The target is a DUF4388 domain-containing protein from Calidithermus.

Target sequence: MVISGNLKESPFQTLIGHFQDRTGVLELWNMPGLKDCKLWVKRGHLRCIEIGKEYIADPLKARDILLGIIAAREGAFELTYKEFKTPCDPALHWPLERVVTSLSLIEEDITLRTIEMPPPNVTYLISGDEGLLDLNNSFFWKRARPMLQHGATAEQIAKALGISLKLSCYYLARLEWLGAVKPAADVIEIEF

Starting binder: MIEEILEFAESIARSEAKNVLKLFREGAKKLAKKGSKELGISEKNILRFLRFKTAELIWSYHIN

A model of the two together, with the target as the first chain:
């Protein structure tokens, strides 16, 4: 069975309701600023993200791509319910509804501008260790922390990790809100 | 009241419901209004905390 339409009328959050324990492939194209992609879903679990015949193995890049799709207001989709042999290795095993729920809450924070996003070129430093328990499981924190120990901008982290500037800025803003990082100027100013 | 806010985020993250986002939005609105009244913190700030904490817990329970 095939279901097709557009993201303007059926946002991605609505589309994933069609995958409740189902197996199939969701193809998405013509999203402004985003590459065409396929999402391979088995029994409600995201197995592969395909972009231009490549499979995304990095969980942080996968999260970034899904966040972009969640934010999309234009684009076309085609959902095909079919069995398939998982085409990527290593494969994801992400419950799609839960992933999209988590990322939709993040997108809502960005859209509502409830978090002040850092300028992409301001250097941040580690300023404390509060919240480390919740951050130890964060894909972003584990990879960005070494950079932040010596000072890093959102732009530098985005480039180093291969993620969008938007996602890098968002995670840096969250770290600042938790008290884990501060602008370098604020840290140095306290001493003098 | 802070314990009630954290328990709500936990309950959403542990939920086996098929539309967890809807459950979150309905409950979070009511809880933010109640929490704002009791804590003297804006509803906007309570909702921001709820979205942040709930998103993190969902990911922690189901993806990591």
């Amino acid at each position: 069975m095939v279901i097709s339409g557009n993201l303007k009328e059926s946002p991605f959050q609505t589309l994933i309701g069609h995958f409740q324990d189902r197996t199939g492939v969701l193809e998405l194209w013509n999203m402004p600023g985003l590459k065409d992609c396929k999402l391979w879903v088995k029994r409600g679990h995201l197995r592969c993200i395909e972009i231009g015949k490549e499979y995304i193995a990095d969980p942080l890049k996968a999260r970034d791509i899904l966040l972009g799709i969640i934010a999309a207001r234009e684009g076309a989709f085609e959902l095909t319910y079919k069995e398939f042999k998982t085409p990527c290795d290593p494969a994801l095993h992400w419950p799609l509804e839960r992933v999209v729920t988590s990322l939709s809450l993040i997108e809502e924070d960005i859209t509502l501008r409830t978090i002040e996003m850092p300028p992409p070129n301001v250097t941040y430093l580690i300023s404390g260790d509060e919240g480390l328990l919740d951050l130890n499981n964060s894909f972003f924190w584990k990879r960005a922390r070494p950079m932040l120990q010596h000072g890093a901008t959102a732009e530098q982290i985005a480039k180093a990790l291969g993620i969008s500037l938007k996602l890098s800025c968002y995670y840096l803003a969250r770290l600042e809100w938790l008290g884990a990082v501060k602008p370098a100027a604020d840290v140095i100013e306290i001493e003098f | 009241m802070i314990e009630e806010i954290l328990e709500f985020a936990e309950s959403i993250a542990r939920s086996e419901a098929k539309n967890v986002l809807k459950l979150f939005r309905e409950g979070a609105k009511k809880l933010a209004k109640k929490g704002s009244k009791e804590l003297g913190i804006s509803e906007k700030n309570i909702l921001r905390f709820l979205r942040f904490k709930t998103a993190e817990l969902i990911w922690s329970y189901h993806i990591n």

All structures and outcomes here are likely but unverified predictions, computed rather than measured.

## Round 1: Ile58Gln

Ile58, in the binder's third helix, rests against target Arg98, Thr101 and Ser102. Does Ile58Gln show enhanced affinity over the template, the best design so far?

Prediction: No, diminished. The variant cannot be placed reliably on the target, so its contacts cannot explain the loss. Glutamine may be too polar and flexible to replace a compact hydrophobic group.

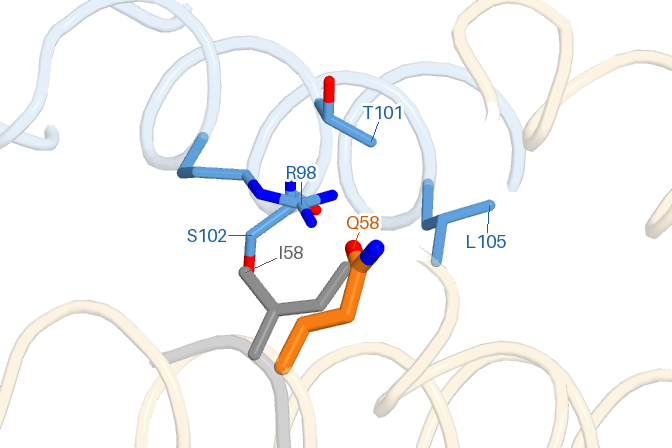
Ile58Gln near target Arg98, Thr101 and Ser102, with the old side chain gray, the new one orange and target residues blue. Dashes in these pictures mark polar contacts in a single prediction; the text goes by what most predictions agree on, which may be fewer bonds.

## Round 2: Arg51Tyr

Arg51, in the same binder helix, lies against target Leu105 and Glu108, forms a salt bridge with Asp109 and hydrogen-bonds to Thr114. If built, would Arg51Tyr beat the template at binding?

Prediction: Most likely yes, by a wide margin, and it becomes the template. Tyrosine gives up the salt bridge and the Thr114 bond, but reaches target Leu112 and hydrogen-bonds to Glu108. Covering both leucines with a ring is probably worth more than the charge pair.

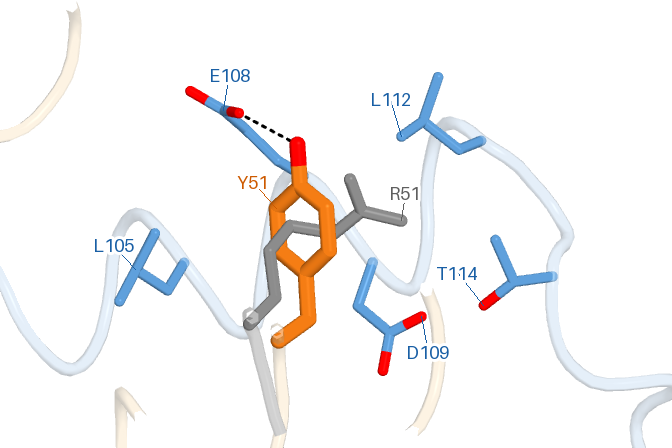
Arg51Tyr among target Leu105, Glu108, Asp109, Leu112 and Thr114.

## Round 3: His62Phe

His62, near the binder's C-terminus, leans on target Arg98. How does His62Phe change predicted affinity?

Prediction: It rises, and the swap joins the template. Phenylalanine has the same partner, but its larger, nonpolar ring may lie better along the arginine side chain.

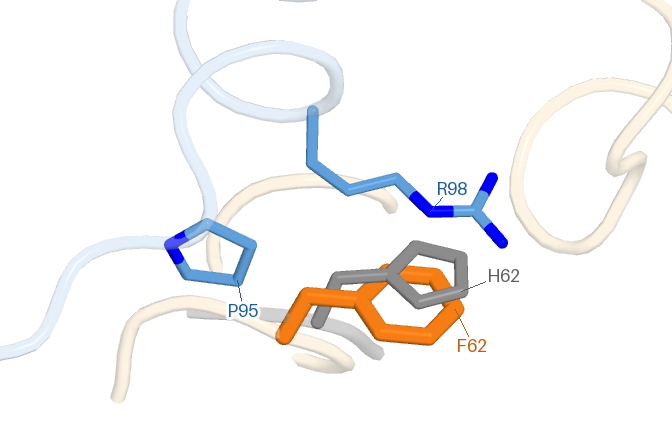
His62Phe beside target Pro95 and Arg98.

## Round 4: Leu21Trp

Leu21, in the binder's second helix, meets target Leu105. Does Leu21Trp compromise binding?

Prediction: Yes, severely. Tryptophan keeps Leu105 and adds target Ser104, while binder Arg48 loses its salt bridge to target Glu116. The bulky ring may disturb how the binder's helices settle, despite touching more of the target.

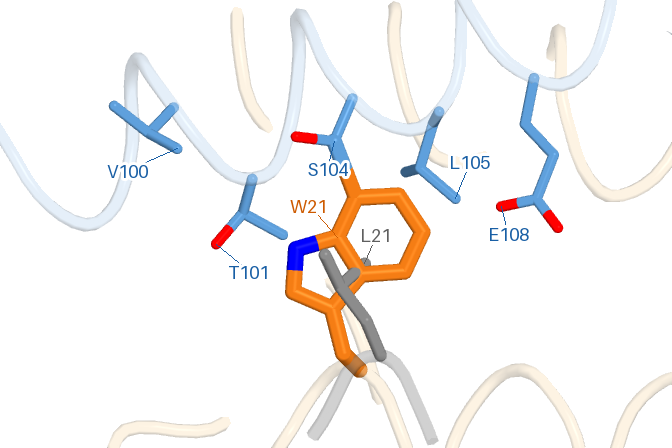
Leu21Trp near target Thr101, Ser104, Leu105 and Glu108.

## Round 5: Arg25Gln

Arg25, in the binder's second helix, forms a salt bridge with target Glu108. Does Arg25Gln hold onto the target as well as the template does?

Prediction: No, it holds on less well. Glutamine still touches Glu108 and hydrogen-bonds to it, but a neutral amide probably cannot replace the attraction between opposite charges.

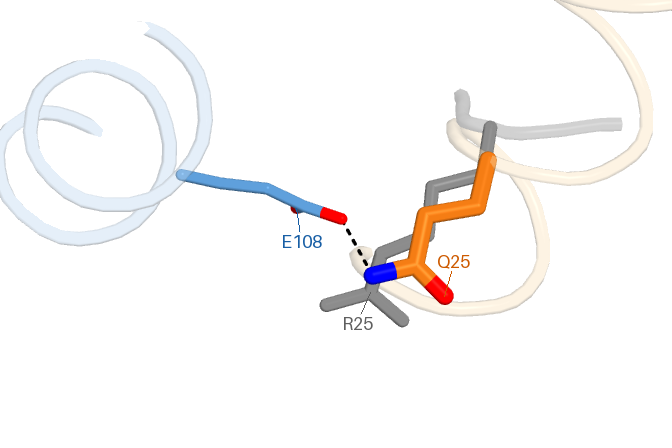
Arg25Gln facing target Glu108.

## Round 6: Tyr51Asn

Binder Tyr51 covers target Leu105, Glu108, Asp109 and Leu112. Would Tyr51Asn be preferred over the template for engaging the target?

Prediction: No, the template binds far better. Asparagine hydrogen-bonds to the Leu105 backbone and touches Asp109, but loses Glu108 and Leu112. It seems too short and polar to cover the leucines.

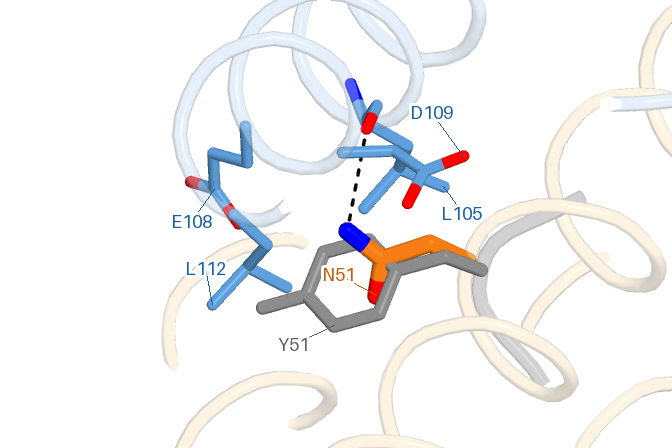
Tyr51Asn among target Leu105, Glu108, Asp109 and Leu112.

## Round 7: Ile58Leu

Binder Ile58 still sits against target Arg98, Thr101 and Ser102. Is affinity enhanced by Ile58Leu?

Prediction: No, it is greatly diminished. Leucine keeps Thr101 and Ser102 but loses Arg98. Since it is about as large and hydrophobic as isoleucine, shape probably matters here. Like glutamine, it lacks isoleucine's branch next to the backbone.

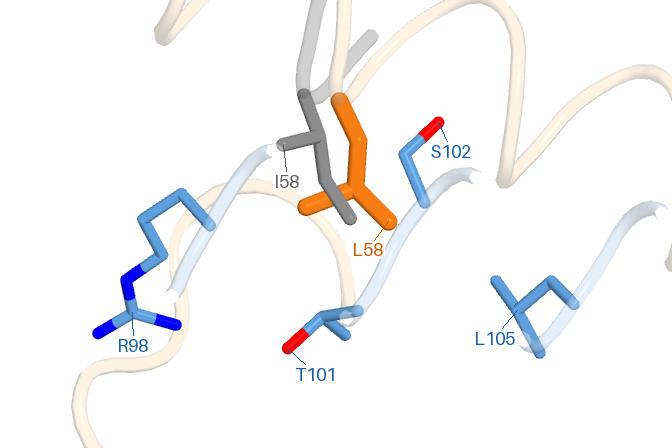
Ile58Leu near target Arg98, Thr101 and Ser102.

## Round 8: Ala13Asp

Ala13, in the binder's first helix, only grazes target Arg98. Would Ala13Asp outdo the template at binding?

Prediction: Probably not; it would fall far short. Aspartate forms a salt bridge with Arg98, but binder Ser15 loses its backbone hydrogen bond to that residue and binder Ile58 loses target Thr101. Despite some new contacts nearby, the charge pair may unsettle a better arrangement, and aspartate is also a poor helix former.

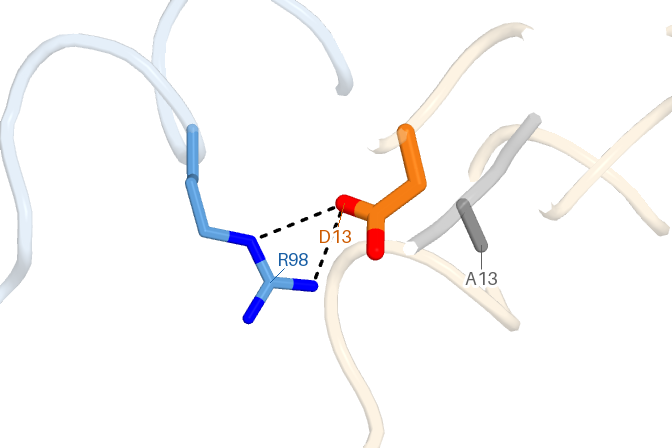
Ala13Asp beside target Arg98.

## Round 9: Ala55Pro

Ala55, in the binder's third helix, nestles against target Ser102, Leu105 and Ile106, and its backbone hydrogen-bonds to Ser102. What does Ala55Pro do to predicted affinity?

Prediction: It holds steady, and the template keeps alanine. Proline retains all these contacts. It usually strains a helix, but its compact ring appears to be accommodated here.

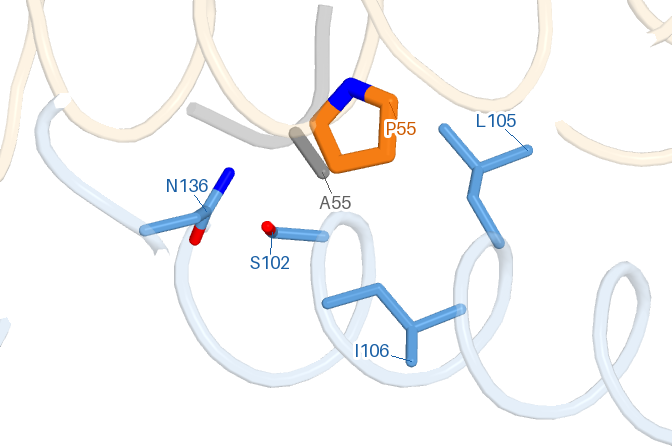
Ala55Pro near target Ser102, Leu105 and Ile106.

## Round 10: Phe62Gln

Binder Phe62 lies along target Arg98. Is binding compromised by Phe62Gln?

Prediction: Yes, badly. Glutamine still touches Arg98, though binder Ile58 and Trp59 lose target Thr101 and Ser102, respectively. Histidine, phenylalanine and glutamine all reach this arginine, so the advantage probably lies in phenylalanine's flat, nonpolar face.

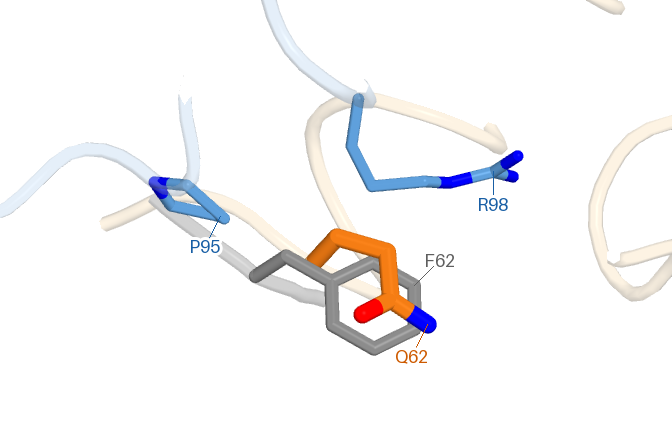
Phe62Gln beside target Pro95 and Arg98.

## Round 11: Tyr51Arg

Binder Tyr51 spans target Leu105, Glu108, Asp109 and Leu112. With the starting residue restored by Tyr51Arg, does the binder hold on as well?

Prediction: No, far less well. Arginine now touches only Asp109, without its original salt bridge. The result agrees with round 2 and suggests that length and positive charge cannot substitute for a ring over the leucines.

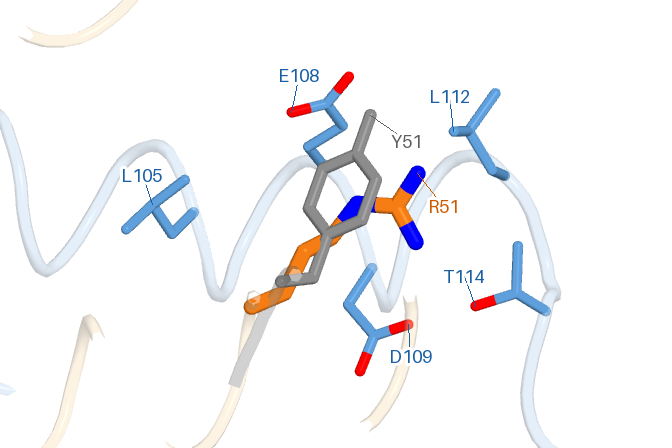
Tyr51Arg among target Leu105, Glu108, Asp109, Leu112 and Thr114.

## Round 12: Leu21Glu

Binder Leu21 makes a hydrophobic contact with target Leu105. Which engages the target better, Leu21Glu or the template?

Prediction: The template binds better. Glutamate leaves Leu105 to touch target Thr101 and hydrogen-bond to Ser104. The whole binder shifts, and its Trp59 loses target Val99 and Ser102. Together with the tryptophan result, this suggests that the position needs a nonpolar side chain of moderate size.

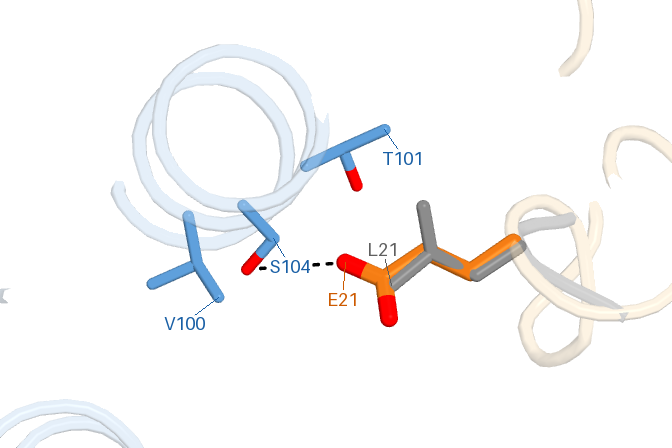
Leu21Glu near target Val100, Thr101 and Ser104, with the old binder overlaid on the new pose.

## Round 13: Tyr51Asp

The binder's Tyr51 ring lies over target Leu105 and Leu112, alongside Glu108 and Asp109. Does Tyr51Asp enhance affinity?

Prediction: No, affinity is sharply diminished. No dependable bound arrangement emerges, so there are no new contacts to interpret. Aspartate would presumably leave the leucines uncovered and be repelled by the acidic residues.

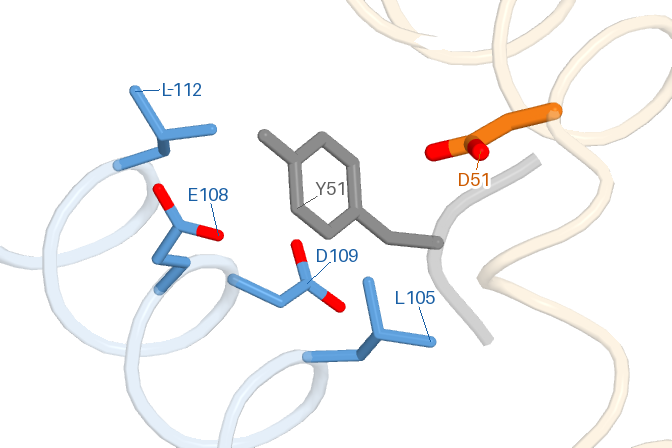
Tyr51Asp near target Leu105, Glu108, Asp109 and Leu112, with the variant overlaid on the template's pose.

## Round 14: Glu16Gly

Glu16, in the loop after the binder's first helix, just brushes target Arg98. If made, would Glu16Gly bind better than the template?

Prediction: Probably not; they would be about even, so the template stands. Glycine is just as peripheral, and the glutamate side chain apparently contributes little.

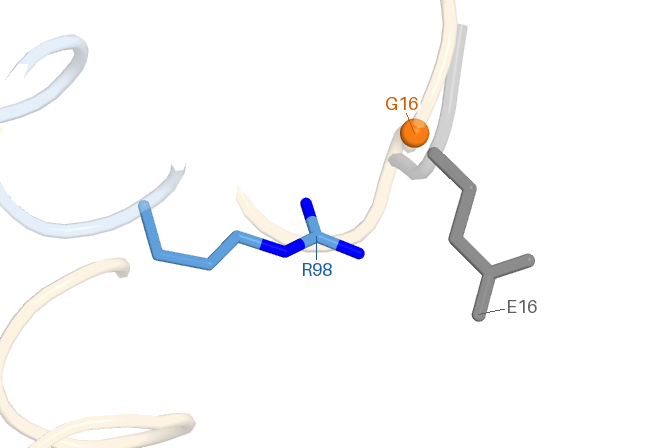
Glu16Gly near target Arg98.

## Round 15: Arg48His

Arg48, in the binder's third helix, touches target Trp177 and forms a salt bridge with Glu116, but also lies against the like-charged Arg113. How does predicted affinity respond to Arg48His?

Prediction: It rises, and the swap is carried forward. Histidine hydrogen-bonds to target Asp109 and Thr114 and fits against Thr114, Ile115, Arg174 and Trp177. This closer fit and the relief of charge repulsion probably outweigh the lost salt bridge.

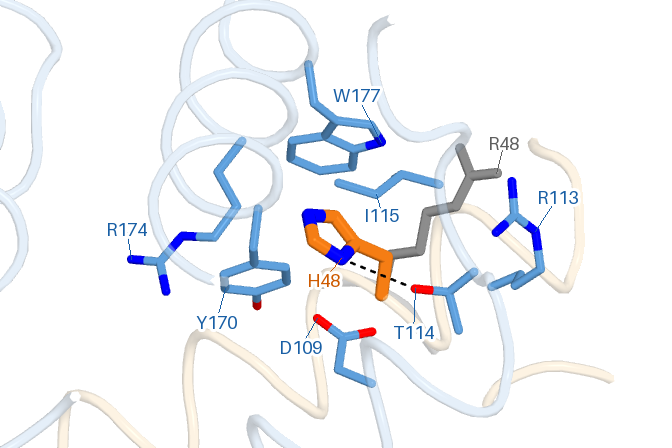
Arg48His among target Asp109, Arg113, Thr114, Ile115, Arg174 and Trp177.

## What the predictions favor

The best design combines Arg51Tyr, His62Phe and Arg48His. It is predicted to bind far better than the starting binder, and its interface is modelled with confidence.

Final binder: MIEEILEFAESIARSEAKNVLKLFREGAKKLAKKGSKELGISEKNILHFLYFKTAELIWSYFIN

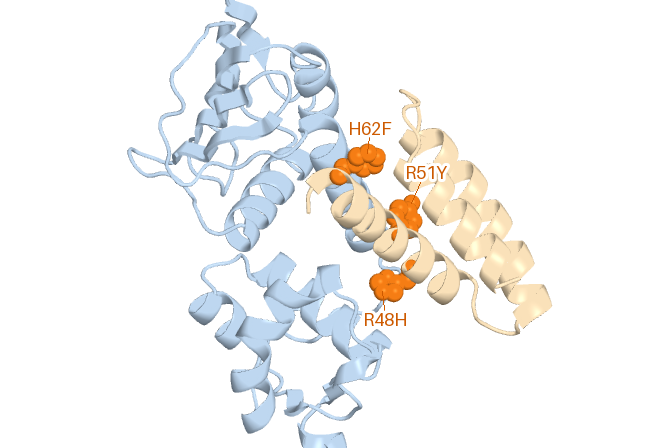
The final complex, with the target pale blue, the binder pale orange and the side chains changed from the start as orange spheres.

The binder's third helix carries most of the interface, lying along the target helix that includes Arg98 to Asp109. The predictions favor rings at three binder positions: tyrosine at 51 to cover target Leu105 and Leu112, phenylalanine at 62 against Arg98, and histidine at 48 to hydrogen-bond with Asp109 and Thr114. They also favor keeping binder Ile58 for its shape, Leu21 against target Leu105, and Arg25 for its charge opposite target Glu108.

Binder Phe49 and Phe52 meet target Trp177, while binder Trp59 and Ile63 meet target Trp94 and Val99, though none of these was varied. Binder position 55 tolerates proline, and 16 tolerates glycine.

The predictions argue against arginine or short polar residues at binder position 51, glutamine at 25, 58 or 62, leucine at 58, bulk or negative charge at 21, and aspartate at 13. On this target, a new salt bridge or hydrogen bond is not expected to pay if it costs well-fitted nonpolar contact.